Scientist: A tyrosine on one of the target's helices stands out at this site, with several binder side chains gathered around it. The target is a D-isomer specific 2-hydroxyacid dehydrogenase catalytic domain-containing protein from Sphingobacteriaceae, possibly just one domain, and the binder is a 73-residue minibinder.

Target sequence: MKVVAYNIKPEEKEILVLANGKLHDLTLICNELNYSTVHYAIGKKAIIVSDDDILDKNILRELKSLGVQYLITRSIGTLHIDTEEASLLNIKIANTPYENQTIEGVARQTIRNLNLWENGKCVGRACCCANDCAALEDKSKHLKDGE

Starting binder: QGYVFDNEAIAKEILEEMGVDEETQKEILEKLEKQGFFEMEHYFPEGDKEKVKEDIKLILEPAVKKHLKKKNQ

Folding the sequences together gives this model.
């Protein structure tokens, strides 16, 4: 899919490109996401941000109008994102929650999230929405243990 | 390795193809420079210059349309 990543540091560029391999069309921007740079997401299906980027209601509405459907933050926390507004706009959100929090580990988690979404799948524990697909599946299996 | 793209050269090419005069081209490019456009990097595994040019054109079209509207006033 077409992807734009904001707030990319010099040490992150090569690592993210290597993790991507030949899978997605990546556009990398060193600038933070703001009102002056949000239009660079035009025609992109997914956006990658950091916890230094602020995704308020206005930024999220602009991203939706530009065609963005997927949002990945390269962080565990999501306080920088108005997740309620994203839900109303039908923008899917994922974080990078797994144990390996090196730049390389976060890059691999980011690309994994993109691959899952491109194949119409849930991102599992990385899902930052009300319906955690992995949790719902585990619940269903536990309810069937007596069967 | 064939995918080092000069975003400024591509943007100038697009603006020229759209018939944008030199003064308007300068104004648009100065705004994009302040916004970090020329430091943007494209890694499109199956893409070539044409894919990058299409993306840059999408960024440029609103600015050109707005500026041409001003000139017609």
């Amino acid at each position: 899919m077409k992807v734009v990543a904001y707030n990319i540091k010099p040490e992150e560029k090569e690592i993210l490109v290597l993790a991507n391999g030949k899978l997605h069309d990546l556009t990398l921007i060193c600038n933070e996401l703001n009102y002056s740079t949000v239009h660079y997401a035009i025609g992109k299906k997914a956006i990658i941000v950091s916890d230094d980027d602020i995704l308020d209601k206005n930024i999220l509405r602009e991203l939706k109008s530009l065609g963005v459907q997927y949002l990945i933050t390269r962080s565990i926390g999501t306080l920088h994102i108005d997740t309620e507004e994203a839900s109303l706009l039908n923008i899917k959100i994922a974080n990078t929650p797994y144990e390996n929090q090196t730049i390389e580990g976060v890059a691999r988690q980011t690309i994994r999230n993109l691959n899952l979404w491109e194949n119409g799948k849930c991102v599992g524990r990385a899902c930052c929405c009300a319906n955690d697909c992995a949790a719902l599946e585990d619940k269903s299996k536990h309810l069937k243990d007596g069967e | 390795q064939g995918y080092v793209f000069d975003n400024e050269a591509i943007a100038k090419e697009i603006l020229e193809e759209m018939g944008v005069d030199e003064e308007t081209q300068k104004e648009i490019l100065e705004k994009l420079e302040k916004q970090g456009f020329f430091e943007m990097e494209h890694y499109f595994p199956e893409g070539d210059k044409e894919k990058v040019k299409e993306d840059i054109k999408l960024i440029l079209e609103p600015a050109v349309k707005k500026h041409l509207k001003k000139k017609n006033q």

Colleague: That tyrosine is target Y40. Nearby, the binder's first strand pairs with the target strand carrying L26 and L28, while its third helix supplies salt bridges. All the structures and outcomes here are computed, and none comes from an assay. Each mutant is compared with the baseline, the best design so far.

Scientist: Is there any binding benefit from Y43Q in the binder's strand?

Colleague: None. It's predicted to be a large liability. Binder Y43 rests against target V17 and L28, and its backbone hydrogen-bonds with target L26. With glutamine, no reliable bound arrangement emerges. A flexible, polar side chain probably covers that hydrophobic patch poorly.

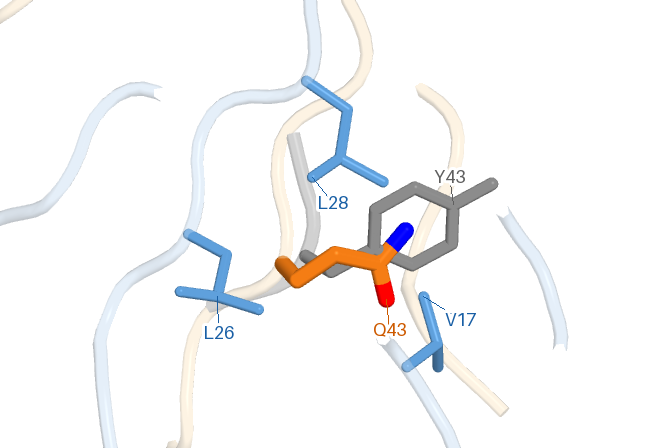
Binder Y43Q near target V17, L26 and L28, with the old side chain gray, the new one orange and target residues blue. Only one of the repeated predictions is pictured each time, with dashes for its possible hydrogen bonds; only those that persist from model to model count as bonds in the text.

Scientist: What does F37V do to complex formation?

Colleague: Complex formation is predicted to be disfavoured. Binder F37, in the loop before the strand, lies against target Y40. Valine still reaches it, but presumably offers less surface than a ring. Binder E39 also loses contact with target C30.

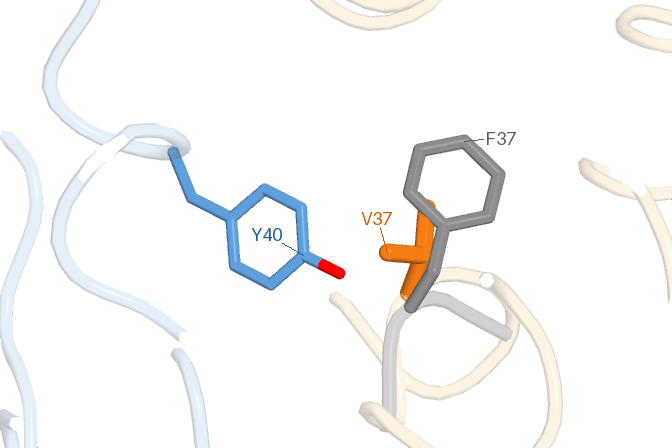
Binder F37V beside target Y40.

Scientist: Could A63M, in the third helix, boost binding?

Colleague: Yes, it's expected to, and this mutant becomes the baseline. Alanine has no lasting target contact, whereas the longer methionine grazes target H39. That may extend the interface, though so light a touch is a thin explanation. The gain comes despite binder H42 losing its hydrogen bond to target T27.

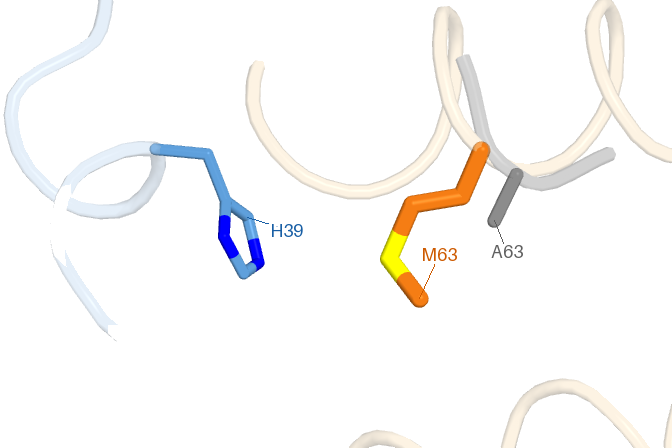
Binder A63M beside target H39.

Scientist: Does binding gain anything from F44M/D55N?

Colleague: No, the pair is a predicted liability. Just past the strand, binder F44 covers target D25 and L26, while methionine keeps only D25. In the third helix, binder D55 forms salt bridges with target K2 and K44, but neutral asparagine merely brushes target I42 and K44. Binder K51 also loses its salt bridge to target D25, and binder M40 its contact with target Y40. Either mutation, or both, could be responsible.

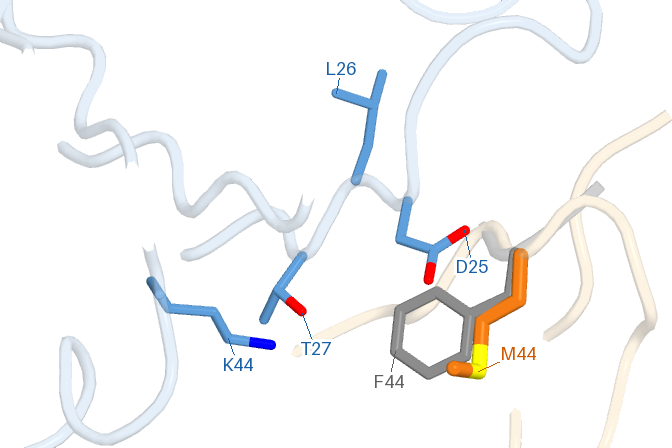
Binder F44M with target D25, L26, T27 and K44.

Scientist: What's the forecast for the complex with G36Y?

Colleague: Complex formation is predicted to be about the same, so the baseline stays. This binder loop position only skims target N31, whether it holds glycine or tyrosine. Binder H42 regains its hydrogen bond to target T27, while binder Q35 stops packing against target Y40. The added ring seems to find little to do.

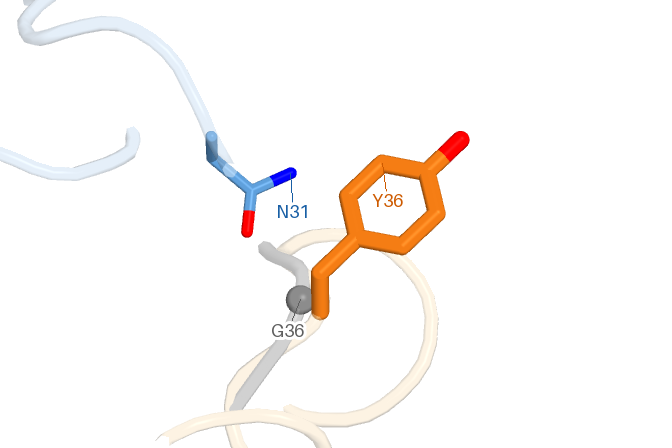
Binder G36Y near target N31.

Scientist: Could M40L strengthen binding?

Colleague: No, predicted binding stays roughly level. From the strand, binder M40 spans target T27, I29 and Y40. Leucine keeps the first two and loses the tyrosine. It's similarly hydrophobic but shorter, which appears adequate in this baseline. Methionine stays.

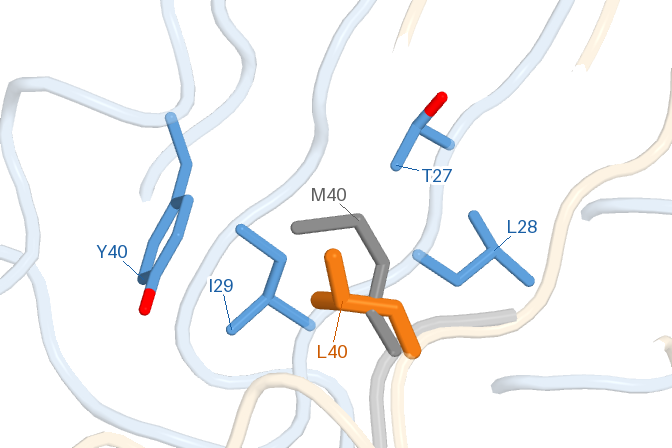
Binder M40L with target T27, L28, I29 and Y40.

Scientist: Any benefit from P45E?

Colleague: None, it's predicted to hurt. In the loop after the strand, binder P45 nestles against target K22, H24 and D25. Glutamate gives up that packing for a backbone hydrogen bond to D25, and brings its negative charge close to that aspartate. Binder H42 recovers its bond to target T27, but the lost fit and possible repulsion seem to count for more.

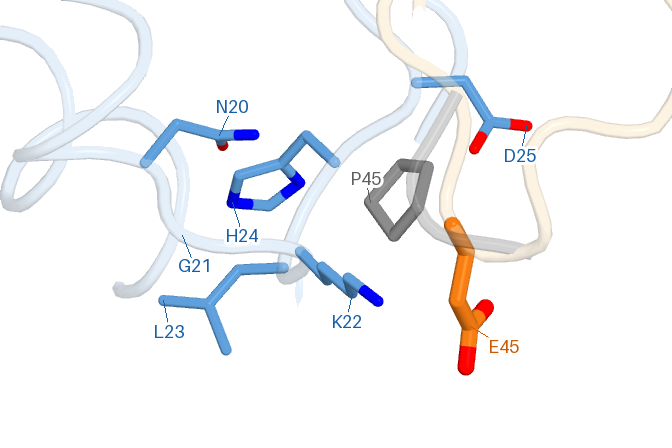
Binder P45E beside the target stretch from N20 to D25.

Scientist: How does complex formation respond to E41F?

Colleague: It's predicted to be less favourable. Binder E41, in the strand, both leans on target K13 and forms a salt bridge with it. Phenylalanine preserves that packing and the backbone hydrogen bond to target L28, and binder H42 gains packing against target T27. But a ring cannot form a salt bridge, which suggests the charge matters here.

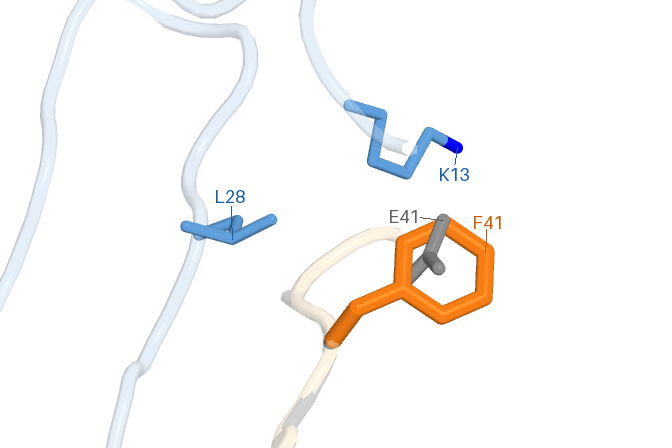
Binder E41F with target K13 and L28.

Scientist: Might Q35S raise affinity?

Colleague: Yes, predicted affinity rises, and Q35S joins A63M in the baseline. Binder Q35, in the second helix, hydrogen-bonds to target H39, Y40 and the backbone of S36. Serine keeps only the Y40 bond, still packs against S36 and Y40, and adds a backbone hydrogen bond to target N31. The smaller side chain may let this part of the binder settle more comfortably.

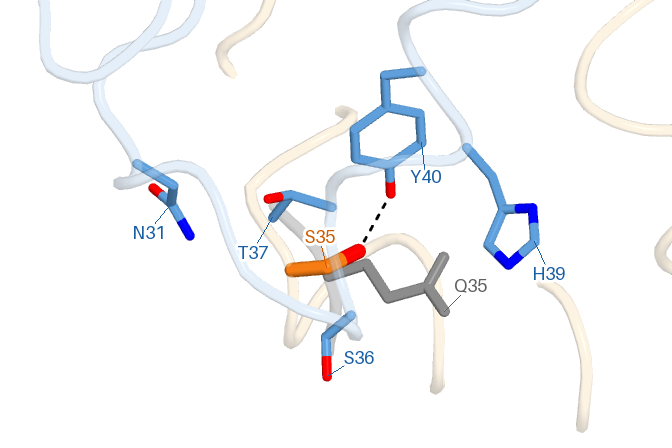
Binder Q35S among target N31, S36, T37, H39 and Y40.

Scientist: Is M40F of any benefit to binding?

Colleague: No benefit and no harm are predicted, so it isn't kept. Phenylalanine holds on to target I29 and Y40 but loses methionine's contact with T27. Binder H42 gains a hydrogen bond to that threonine, while binder S35 loses its backbone bond to target N31. These shifts may roughly cancel.

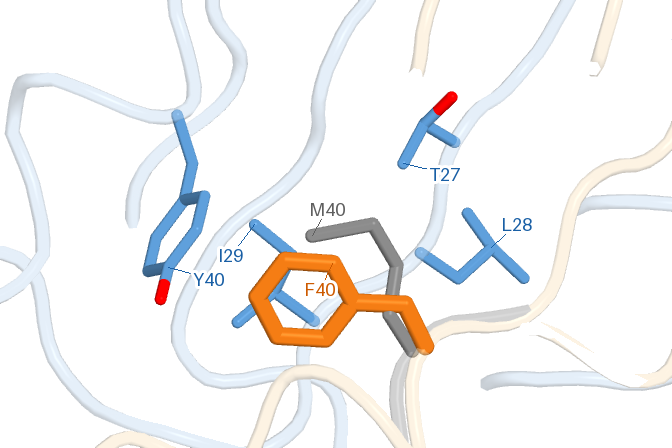
Binder M40F with target T27, L28, I29 and Y40.

Scientist: What do you predict for the complex with Q1F/Y43A?

Colleague: Its formation is predicted to be strongly disfavoured. The binder's first residue makes no persistent target contact in either form. Alanine at 43 retains target V17 and the backbone bond to L26 but cannot reach L28, and binder F44 loses its packing on L26. Given Y43Q, I suspect the missing tyrosine, although this mutant doesn't separate the two mutations.

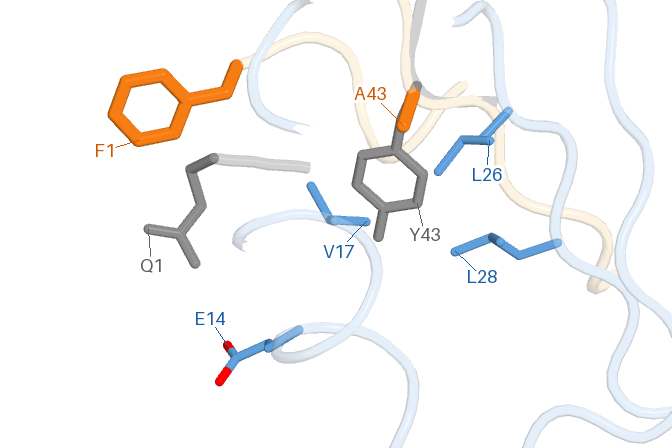
The Q1F/Y43A mutant, with target E14, V17, L26 and L28 drawn.

Scientist: Could H42F/L58E tighten binding?

Colleague: Yes, tighter binding is predicted, and both enter the baseline. In the strand, binder H42 only brushes target L26 and T27, whereas phenylalanine packs properly against T27. In the third helix, binder L58 hardly meets target I42, whereas glutamate rests against it, presumably through its methylene groups. Two marginal contacts become firmer, but neither mutation can be credited alone.

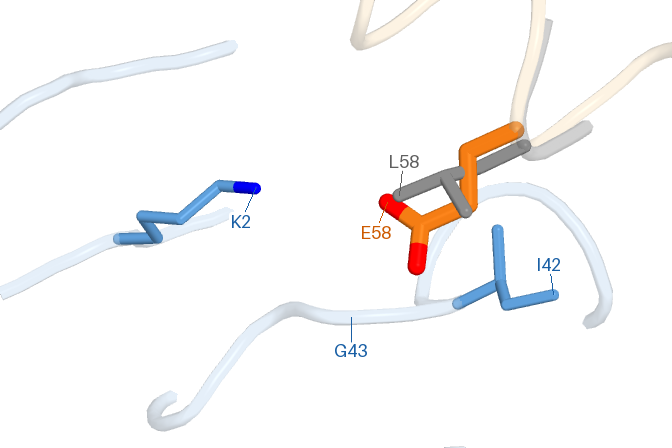
Binder L58E with target K2, I42 and G43.

Scientist: Does T24D offer any binding benefit?

Colleague: No, it's a predicted liability. This position in the binder's second helix has no sustained target contact before or after, so the contacts don't explain it. Aspartate is generally a poor helix former, and an effect on the binder's own fold is possible.

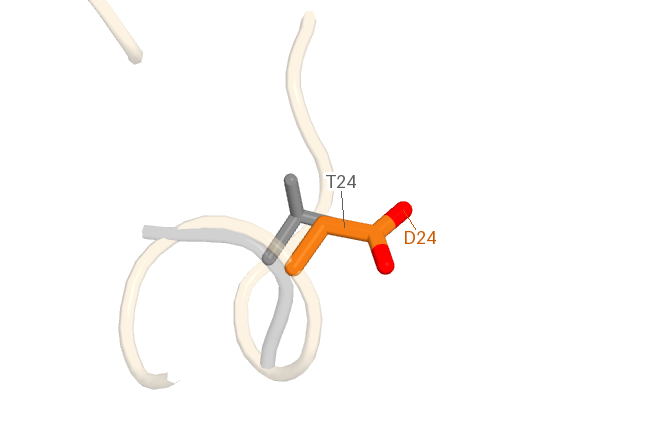
Binder T24D, with no target residue close enough to draw.

Scientist: And the effect of P45K on complex formation?

Colleague: The prediction is unfavourable. Like glutamate, lysine makes a backbone hydrogen bond to target D25 and loses proline's packing against target K22, H24 and D25. Since both charges do worse, repulsion can't be the whole story. Proline's compact ring and constrained backbone probably suit this loop.

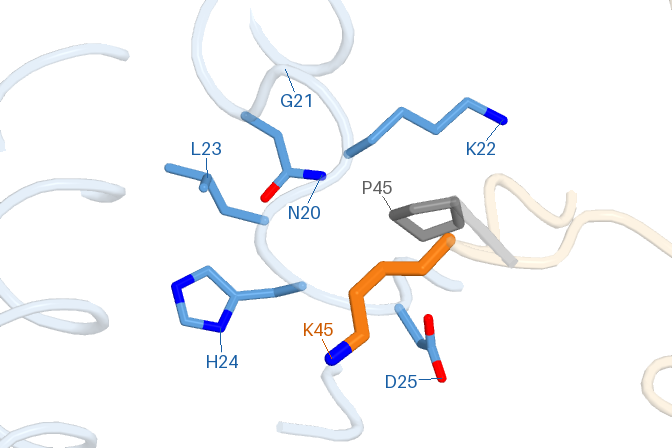
Binder P45K beside the target stretch from N20 to D25.

Scientist: Could M40L boost binding in the current baseline?

Colleague: No, it's predicted to reduce binding sharply. Leucine now keeps target I29 and Y40 but loses T27. Binder L32, in the second helix, comes away from target Y40, while binder S35 gains packing against target S36. Losing T27 isn't a sufficient explanation, because M40F loses it harmlessly. Since the earlier M40L mutant is neutral, the intervening Q35S/H42F/L58E mutations may leave less freedom to accommodate leucine's branched shape.

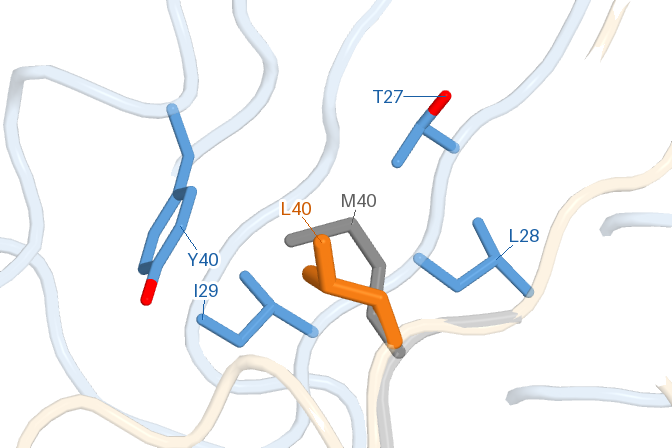
Binder M40L in the updated baseline, with target T27, L28, I29 and Y40.

Scientist: Anything to gain from F37M?

Colleague: No, weaker binding is predicted. Methionine touches target Y40 just as phenylalanine does, so the contact partner is unchanged. With valine also falling short, I infer that a flat aromatic ring suits this tyrosine better than an aliphatic side chain.

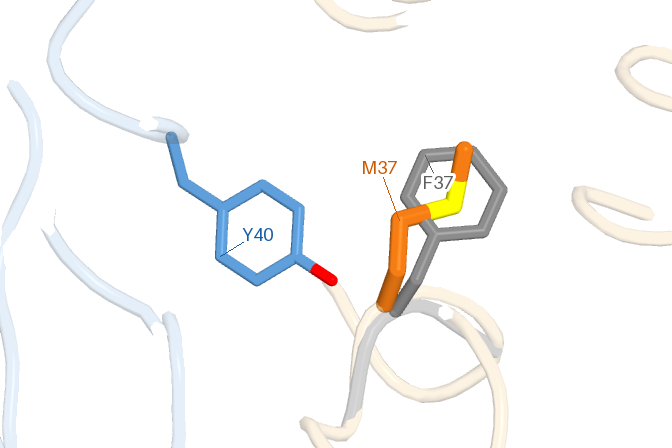
Binder F37M beside target Y40.

Scientist: How does the complex fare with G36T?

Colleague: Its formation is predicted to be heavily disfavoured, with no dependable binding pose. Glycine's faint contact with target N31 hardly accounts for that. Tyrosine is tolerated here, albeit in an earlier baseline, so size alone is an unlikely cause. Threonine branches right beside the backbone and may obstruct the shape this binder loop needs.

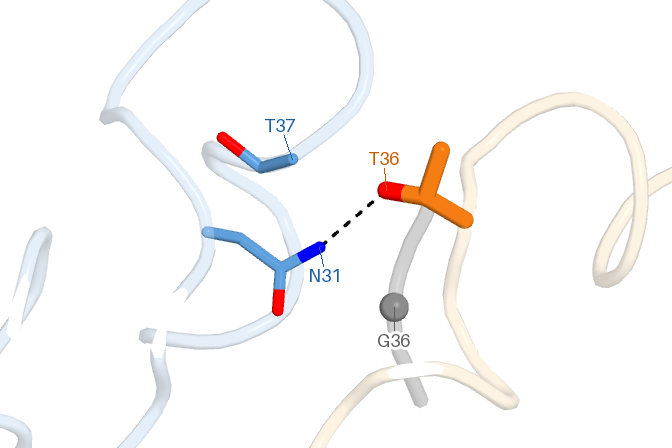
Binder G36T near target N31 and T37.

Scientist: Could Y43W improve affinity?

Colleague: No, predicted affinity drops steeply. Tryptophan retains tyrosine's packing against target V17 and L28 and the backbone bond to L26, so the contacts don't reveal why. Alongside the glutamine and alanine mutants, this suggests a need for tyrosine's particular size and shape, beyond being hydrophobic or aromatic.

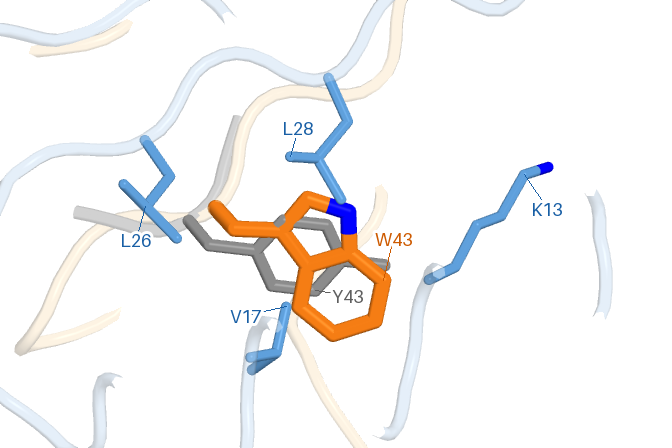
Binder Y43W with target K13, V17, L26 and L28.

Scientist: Which design comes out best overall?

Colleague: The one carrying Q35S/H42F/L58E/A63M. It's predicted to bind far better than the starting design, and its interface is modelled with confidence.

Final binder: QGYVFDNEAIAKEILEEMGVDEETQKEILEKLEKSGFFEMEFYFPEGDKEKVKEDIKEILEPMVKKHLKKKNQ

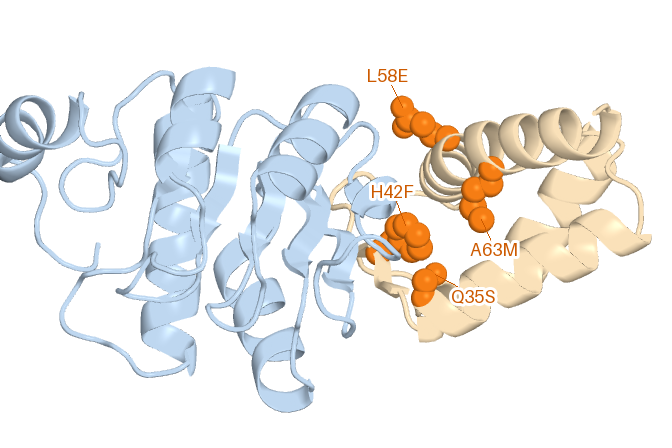
The whole final complex, with the target pale blue, the binder pale orange and side chains that differ from the start shown as orange spheres.

Scientist: So what does this target want from a binder?

Colleague: The predictions favour a strand paired with target L26 and L28 through the backbones of binder Y43 and E41. They favour tyrosine at 43 to cover target V17 and L28, and a negative charge at 41 to meet target K13. Methionine at binder position 40 spans target T27, I29 and Y40, and binder P45 fits the target's K22 to D25 stretch.

Around target Y40, they favour an aromatic ring at binder position 37 and a small hydrogen-bonding serine at 35, with binder L32 and I59 adding hydrophobic contact. Binder M63 reaches target H39. Binder F42 and E58, against target T27 and I42, are supported only as a pair. So is keeping binder F44, against target D25 and L26, and binder D55, between target K2 and K44. Binder K51 adds a salt bridge to target D25.

In the binder, the predictions argue against replacing Y43, removing the charge at 41, putting valine or methionine at 37, or trading P45 for a charged residue. They also disfavour threonine at 36, aspartate at 24 and, in the final design, leucine at 40, even though that same mutation looks harmless in an earlier baseline.